# Nanobody replacements against an Fe2OG dioxygenase domain-containing protein

Target, an Fe2OG dioxygenase domain-containing protein from Betaproteobacteria: MTAHLTDALLERGWVVDTTLFSREDVAALRVACEAEWRDGKFHEAATGRAEGQRRRAEIRSDSVLWLDEARPSPALSRYFAILDEIRVAVNRQLFLGLHDLEAHFAVFPEGTFYKKHLDRFRDDDARTLTAVLYLNEAWQPENGGQMRLYLDEDCTDYRDIEPEAGTLALFLSGRFWHEVLPARCPRLSVTGWFRRRNESLPW

Starting nanobody, numbered sequentially along the chain: EVQLVESGGGLVQPGRSLTLSCAASGSTISDYIMGWYRQAPGKQRELVAAIKGGSINYADSVKGRFTISRDNAKNSIYLQMNSLRPEDTALYYCARLSLGPGGQNYWGQGTQVTVSS

Predicted starting complex, target first:
């Protein structure tokens, strides 16, 4: 089930999958995300880490709701179970030492974006593998909102990934610059970051 | 240009031992994840052993039989393979893995290990 993910990650460091999450899995997550959005549970996203975090609307303008793996809803239980299978497979094949996951729902309302960045910013940032699951049905290219994944350090070669429901993007967090282009419709996703233990720990 | 060159493969009888070597050139290996992978005909490439700094990990199928080691002075890694079995027959690859910006994984050409009576 996960062999194609680990092969692609080993070969090039990123992969796009449309098979791992069922239509039912995605629908349940979308309903949960929409309900929390309507209930006002989201907060404007911050940039930076730890005590340096702050909102920078000129850099990112999405809203997020951090998820609690310890008390998952049924929809989230399935999401976390699938990501744990990925964690185990990646650890066995790439020896990345993935220990845990931090994840949030993200909503990009109409007109919002996230400028080019890396998910792992410094050596003391534990984020190692990024997983983005998109929840938007029948997304049209003119809606914008693509995740632009830059394939080289100079950011001259790239792939645009449409945020279509059931699309899972995985990429090494410290390796690939990326951005979210301005969205013309609300754009929903679940973003998770697999983290390593402290730098001296085994894989 | 980073190059990895494997050596030490061959035909051996079950129960015997073999040592694989991988010499790196064009870059040091000390700061990278270095690993041995293997691929049998018709099968997916699988991790055998990996080393980063002082940390080592092995596939379950080889624990207790195989030992990975690194010699930074020779810019090389090794795989000592003891108690070889027919199912260990494969093309063995050396790899250097990178996680950072502009990072690229490097692979050797492979060295064949055949375990057959």

All structures and binding changes described here were predicted by computation, not observed in experiments.

## Asn105Val

Asn105Val, in the binder's CDR3, was predicted to be deleterious relative to the starting design. Asn105 had hydrogen-bonded to the backbone of target Leu10, and the variant could not be placed reliably on the target. A valine side chain cannot make that bond, which may explain the loss.

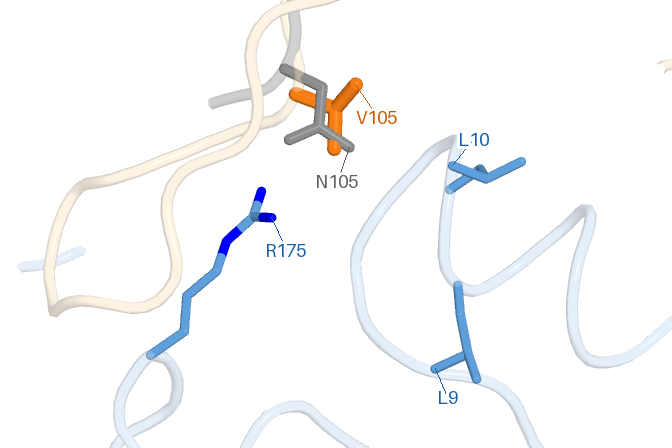
Asn105Val, with the old side chain in gray, the new one in orange, and target Leu9, Leu10 and Arg175 in blue. Only one of the repeated predictions is pictured each time, with dashes for its possible hydrogen bonds; only those that persist from model to model count as bonds in the text.

## Ile33Leu/Pro101Ser

Ile33Leu/Pro101Ser scored far below the starting design. Ile33 in CDR1 had rested against target Trp203, and Pro101 in CDR3 against target Gly174, but the variant had no dependable binding mode. Losing proline may have loosened the loop, although the two replacements could not be judged separately.

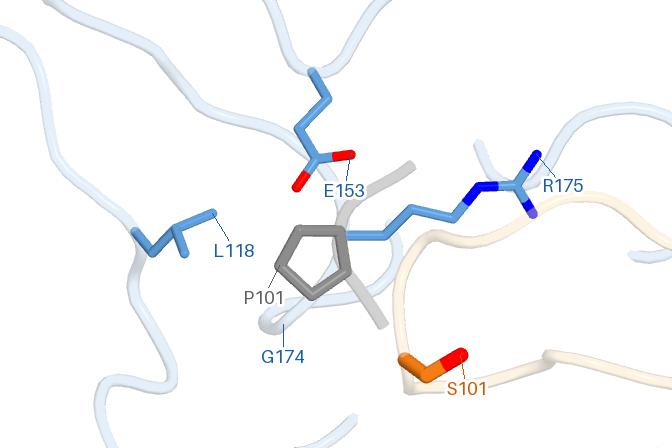
Pro101Ser, overlaid on the earlier pose, with target Leu118, Glu153, Gly174 and Arg175.

## Asn57Tyr/Ser98Asp

With Asn57Tyr/Ser98Asp, computed binding went up, and the variant became the running best. In CDR2, Tyr57 kept asparagine's contact with target Phe95, now offering an aromatic ring. In CDR3, Ser98 had only grazed target Leu172 and Arg175, whereas Asp98 hydrogen-bonded to Arg175 through its backbone.

Binder Leu99 and Gly102 gained main-chain bonds to the backbone of that arginine, and Asn105 also bonded to it, while Pro101 left target Gly174. A better-seated CDR3 or aromatic packing could account for the gain, but neither replacement was tested alone.

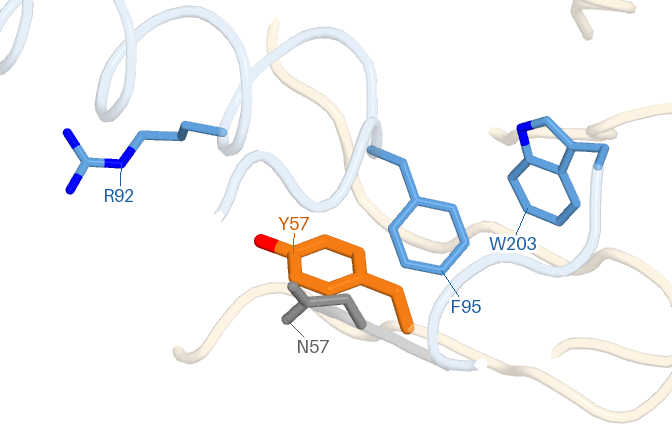
Asn57Tyr with target Arg92, Phe95 and Trp203.

## Gly103Tyr

Gly103Tyr greatly underperformed the running best in silico. The backbone of Gly103 had hydrogen-bonded to target Arg175, and no trustworthy complex emerged with tyrosine. This stretch of CDR3 may need the small size or backbone freedom of glycine.

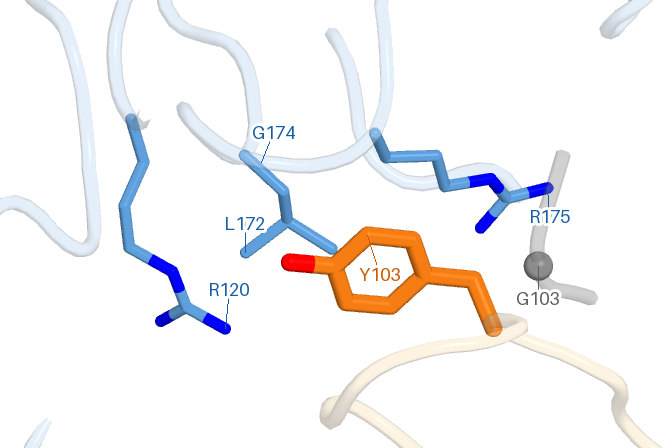
Gly103Tyr with target Arg120, Leu172, Gly174 and Arg175.

## Ser55His

Ser55His, in CDR2, was expected to reduce affinity. Serine had just brushed target Pro202, while histidine lay against target Ser200 and Trp203. Binder Gln44 gained a bond to the backbone of target Ala3 and Pro101 returned to target Gly174, but Leu99, Gly102 and Asn105 lost their bonds to target Arg175. Those losses apparently outweighed the new contacts.

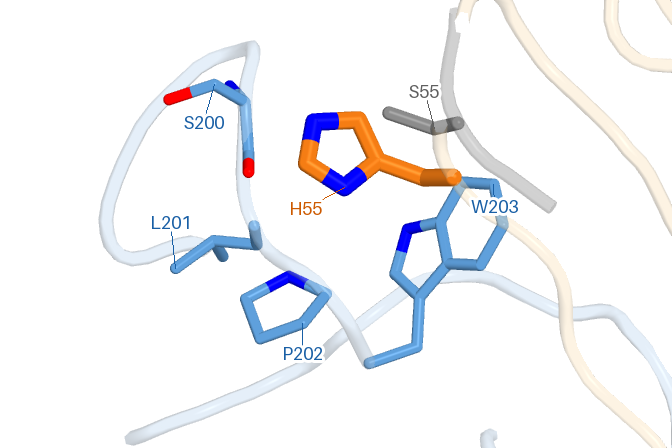
Ser55His with target Ser200, Leu201, Pro202 and Trp203.

## Ala50Val/Gly100Thr

Computed binding went down sharply with Ala50Val/Gly100Thr. Ala50 in CDR2 had sat against target Phe95, and Gly100 in CDR3 had skimmed target Gly174 and Arg175. The variant's placement was uncertain. A branched side chain might have crowded Phe95 or strained CDR3, but the responsible replacement was not isolated.

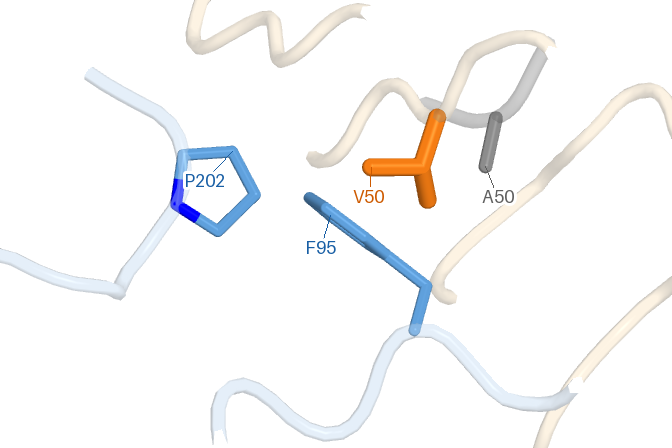
Ala50Val with target Phe95 and Pro202.

## Ala50Met/Gly102Thr

Ala50Met/Gly102Thr was predicted to be strongly deleterious. It enlarged both the alanine beside target Phe95 and the glycine whose backbone paired with that of target Arg175, and it gave no convincing bound arrangement. Either site may have lacked room.

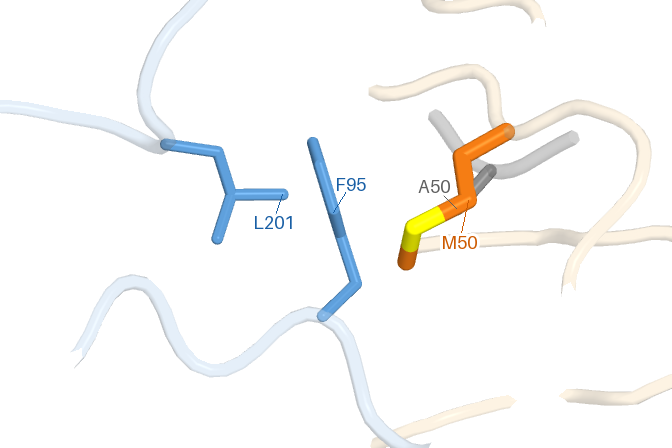
Ala50Met with target Phe95 and Leu201.

## Ser55Arg

Ser55Arg scored below the running best. Arginine exchanged serine's marginal contact with target Pro202 for packing against target Trp203. As with histidine, the bonds from binder Leu99, Gly102 and Asn105 to target Arg175 disappeared. In this background, reaching Trp203 seemed to come at the expense of CDR3.

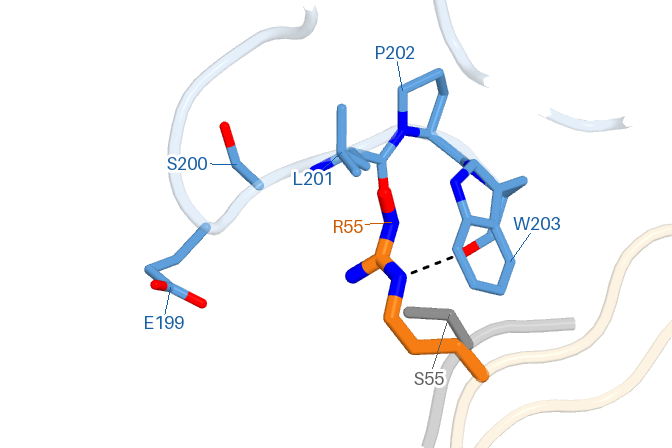
Ser55Arg with target Glu199 through Trp203.

## Gly102Glu

Gly102Glu was expected to reduce affinity greatly. Gly102 had made a main-chain hydrogen bond with target Arg175, and the variant could not be positioned with confidence. Glutamate can form the same backbone bond in principle, so its bulk, charge or narrower range of conformations was the likelier problem.

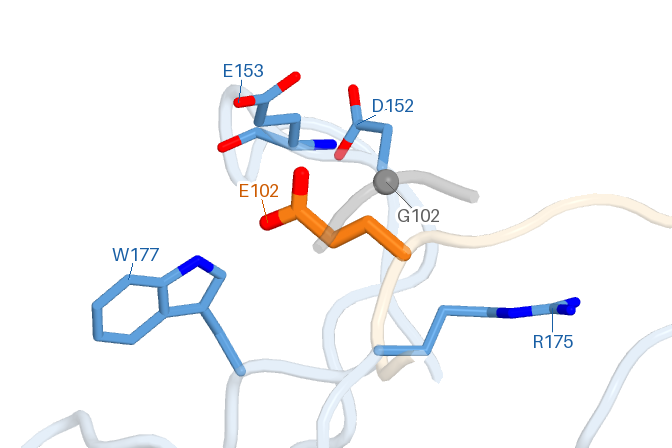
Gly102Glu, overlaid on the earlier pose, with target Asp152, Glu153, Arg175 and Trp177.

## Lys52Glu

Lys52Glu, in CDR2, was predicted to be beneficial and joined Asn57Tyr/Ser98Asp in the running best. Lys52 had lain near the like-charged target Arg196 in the starting design and by now had no stable partner. Glutamate formed a salt bridge with Arg196, so the charge reversal probably turned an unfavorable neighbor into an attractive one.

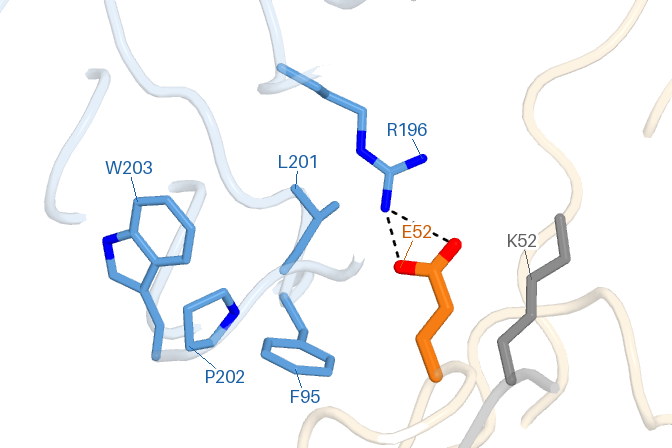
Lys52Glu with target Phe95, Arg196 and Leu201 through Trp203.

## Gly100Asn

Gly100Asn was predicted to be roughly neutral and was not kept. Like glycine, asparagine made only glancing contact with target Gly174 and Arg175. This CDR3 position appeared to accommodate the side chain without gaining anything from it.

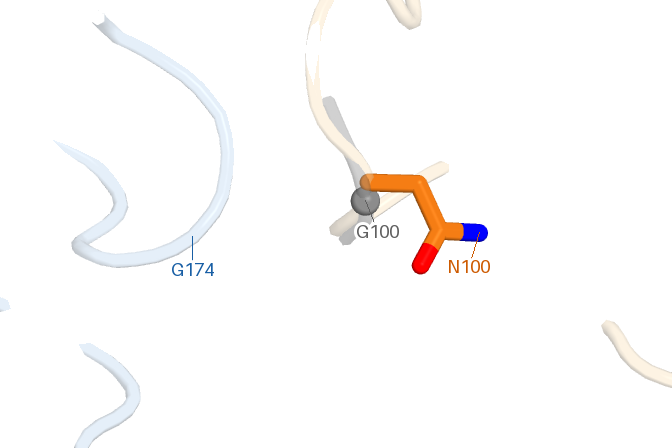
Gly100Asn with target Gly174.

## Asn105Tyr

Asn105Tyr scored far below the running best. Asparagine had hydrogen-bonded to target Arg175 and the backbone of target Leu10, whereas tyrosine simply pressed against target Leu10 and Leu94. The binder's framework also lost Gln44's contact with target Ala3, Arg45's salt bridge with target Glu11 and Leu47's backbone bond to target Gln93. The ring probably both removed useful polar bonds and displaced the framework.

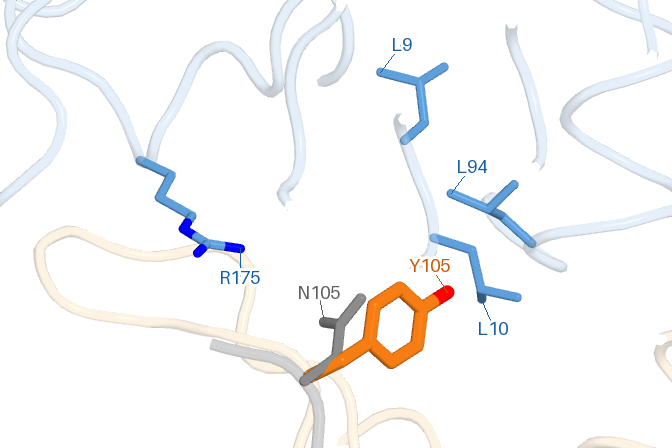
Asn105Tyr with target Leu9, Leu10, Leu94 and Arg175.

## Glu52Tyr

With Glu52Tyr, computed binding went down. Tyrosine leaned on target Phe95 but gave up the salt bridge to target Arg196, and binder Gln44 lost contact with target Ala3. Since glutamate had also outscored lysine, negative charge seemed to be what suited this position.

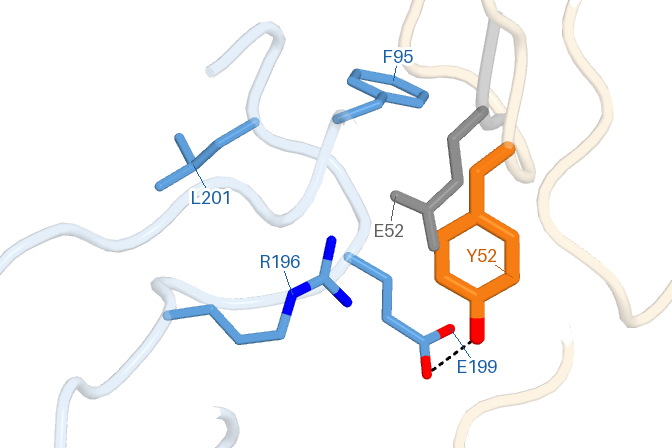
Glu52Tyr with target Phe95, Arg196, Glu199 and Leu201.

## Ser55Arg in the Glu52 background

Ser55Arg, now made alongside Glu52, outperformed the running best in silico and was carried forward. Serine had scarcely reached target Phe95, whereas arginine lay against it and hydrogen-bonded to its backbone, despite the nearby positive charge of target Arg196. This time the CDR3 bonds survived.

Only Lys52Glu distinguished this variant from the earlier Ser55Arg. Glutamate plausibly offset the local positive charge and let arginine settle by Phe95, illustrating how a neighbor can reverse the effect of a replacement.

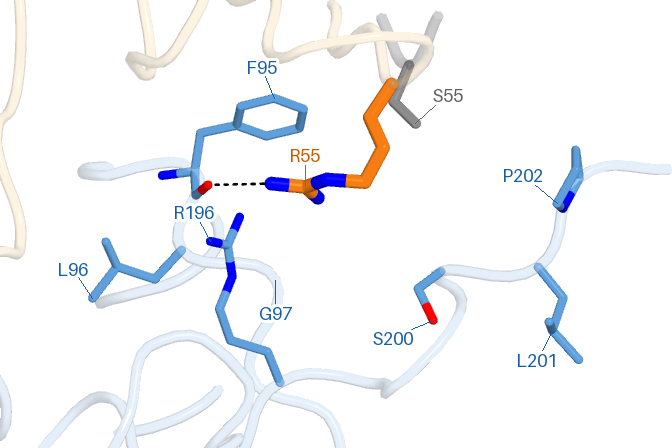
Ser55Arg with target Phe95, Leu96, Gly97 and Arg196.

## Gly103Tyr in the Glu52/Arg55 background

Gly103Tyr was again predicted to be strongly deleterious. Tyrosine kept the backbone bond to target Arg175 and added packing against that residue and target Leu172. However, binder Asp98 and Leu99 lost their bonds to Arg175, and Leu99 came away from Leu172. The ring appeared to gain its contacts by displacing its own loop.

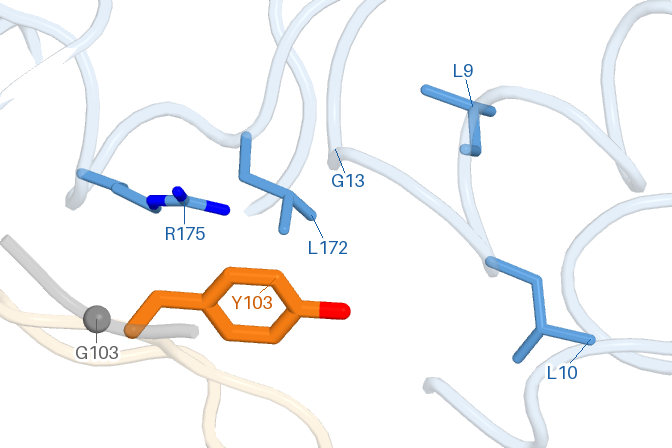
Gly103Tyr with target Leu9, Leu10, Gly13, Leu172 and Arg175.

## Gln104Arg

Gln104Arg left computed binding about the same and was not adopted. Both side chains stayed at the fringe of target Arg175, suggesting a peripheral CDR3 position. A new bond from binder Asn105 to the backbone of target Leu9 brought no clear advantage.

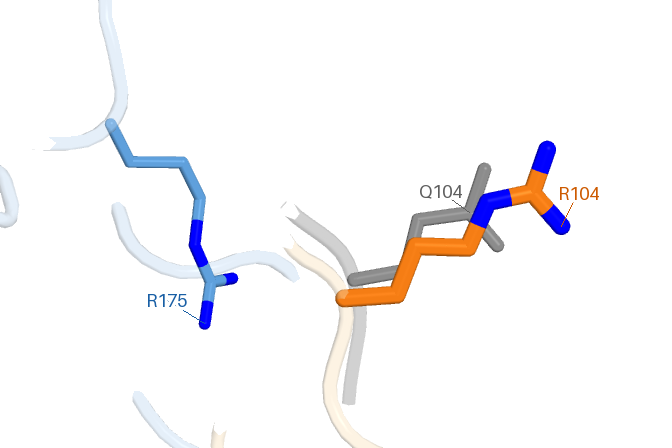
Gln104Arg with target Arg175.

## Ile56Trp/Tyr57Phe

Ile56Trp/Tyr57Phe scored about level with the running best, which was retained. Trp56 only brushed target Phe95, as isoleucine had, and added a faint contact with target Trp203. Phe57 preserved tyrosine's packing against Phe95. The hydroxyl therefore looked dispensable, though opposing effects of the two replacements could not be excluded.

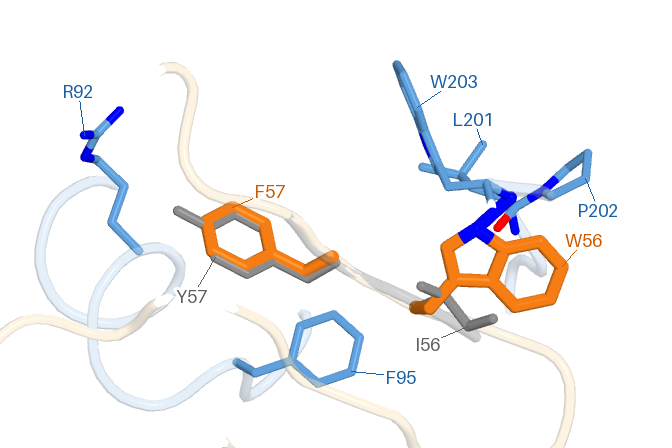
Ile56Trp/Tyr57Phe with target Arg92, Phe95 and Leu201 through Trp203.

## Ile33Pro/Asn105Trp

Ile33Pro/Asn105Trp underperformed in silico and was dropped. Proline kept isoleucine's contact with target Phe95 but not with Leu96. Tryptophan traded asparagine's hydrogen bonds for packing against target Leu10, Leu94, Leu96 and Leu172.

Binder Gln44, Arg45 and Tyr57 gained contacts with target Asp7, Leu10 and Arg92, respectively. Meanwhile, binder Tyr37 and Leu47 lost hydrogen bonds to target Gln93, and Arg55 lost its bond to target Phe95. Broader packing apparently did not repay the lost bonds, although neither replacement could be blamed alone.

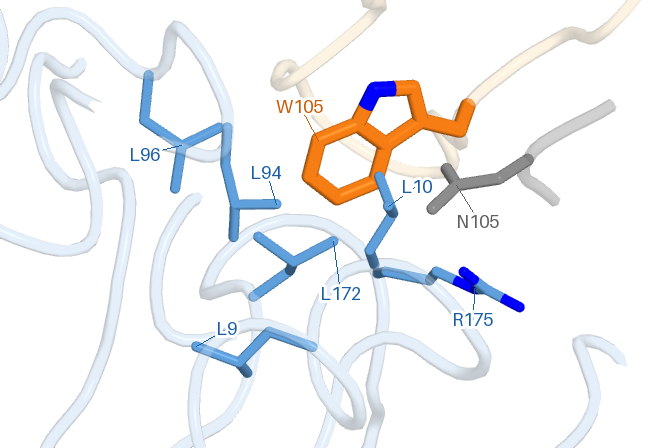
Asn105Trp with target Leu9, Leu10, Leu94, Leu96, Leu172 and Arg175.

## Lys52Glu/Ser55Arg/Asn57Tyr/Ser98Asp

The best design overall carried Lys52Glu/Ser55Arg/Asn57Tyr/Ser98Asp. Its computed binding was far above that of the starting nanobody, and its interface was modelled with confidence.

Final sequence: EVQLVESGGGLVQPGRSLTLSCAASGSTISDYIMGWYRQAPGKQRELVAAIEGGRIYYADSVKGRFTISRDNAKNSIYLQMNSLRPEDTALYYCARLDLGPGGQNYWGQGTQVTVSS

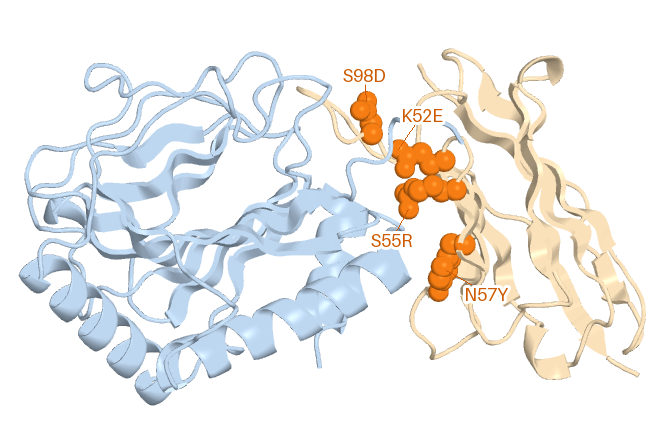
The whole final complex, with the target in pale blue, the binder in pale orange and the replaced side chains as orange spheres.

## What the predictions favored

The predictions favored a CDR3 that held target Arg175 through the backbones of Asp98, Leu99, Gly102 and Gly103, with the hydrophobic Leu99 against target Leu96 and Leu172. Glycine was preferred at binder positions 102 and 103. At 105, the small, polar asparagine bridged target Arg175 and the Leu10 backbone.

Around target Phe95, the favored binder had Ile33, a small Ala50 and an aromatic ring at 57. An acidic residue at 52 paired with target Arg196, and arginine at 55 helped only once that acid was present. The unchanged framework completed the interface, with Tyr37 and Trp107 on target Leu10, Gln44 bonded to target Asp7, and Tyr37, Arg45 and Leu47 bonded to target Gln93.

The predictions disfavored larger residues at binder positions 102 and 103, hydrophobic or aromatic residues at 105, and loss of the negative charge at 52. More generally, they argued against extra packing that cost hydrogen bonds to target Arg175 or Gln93.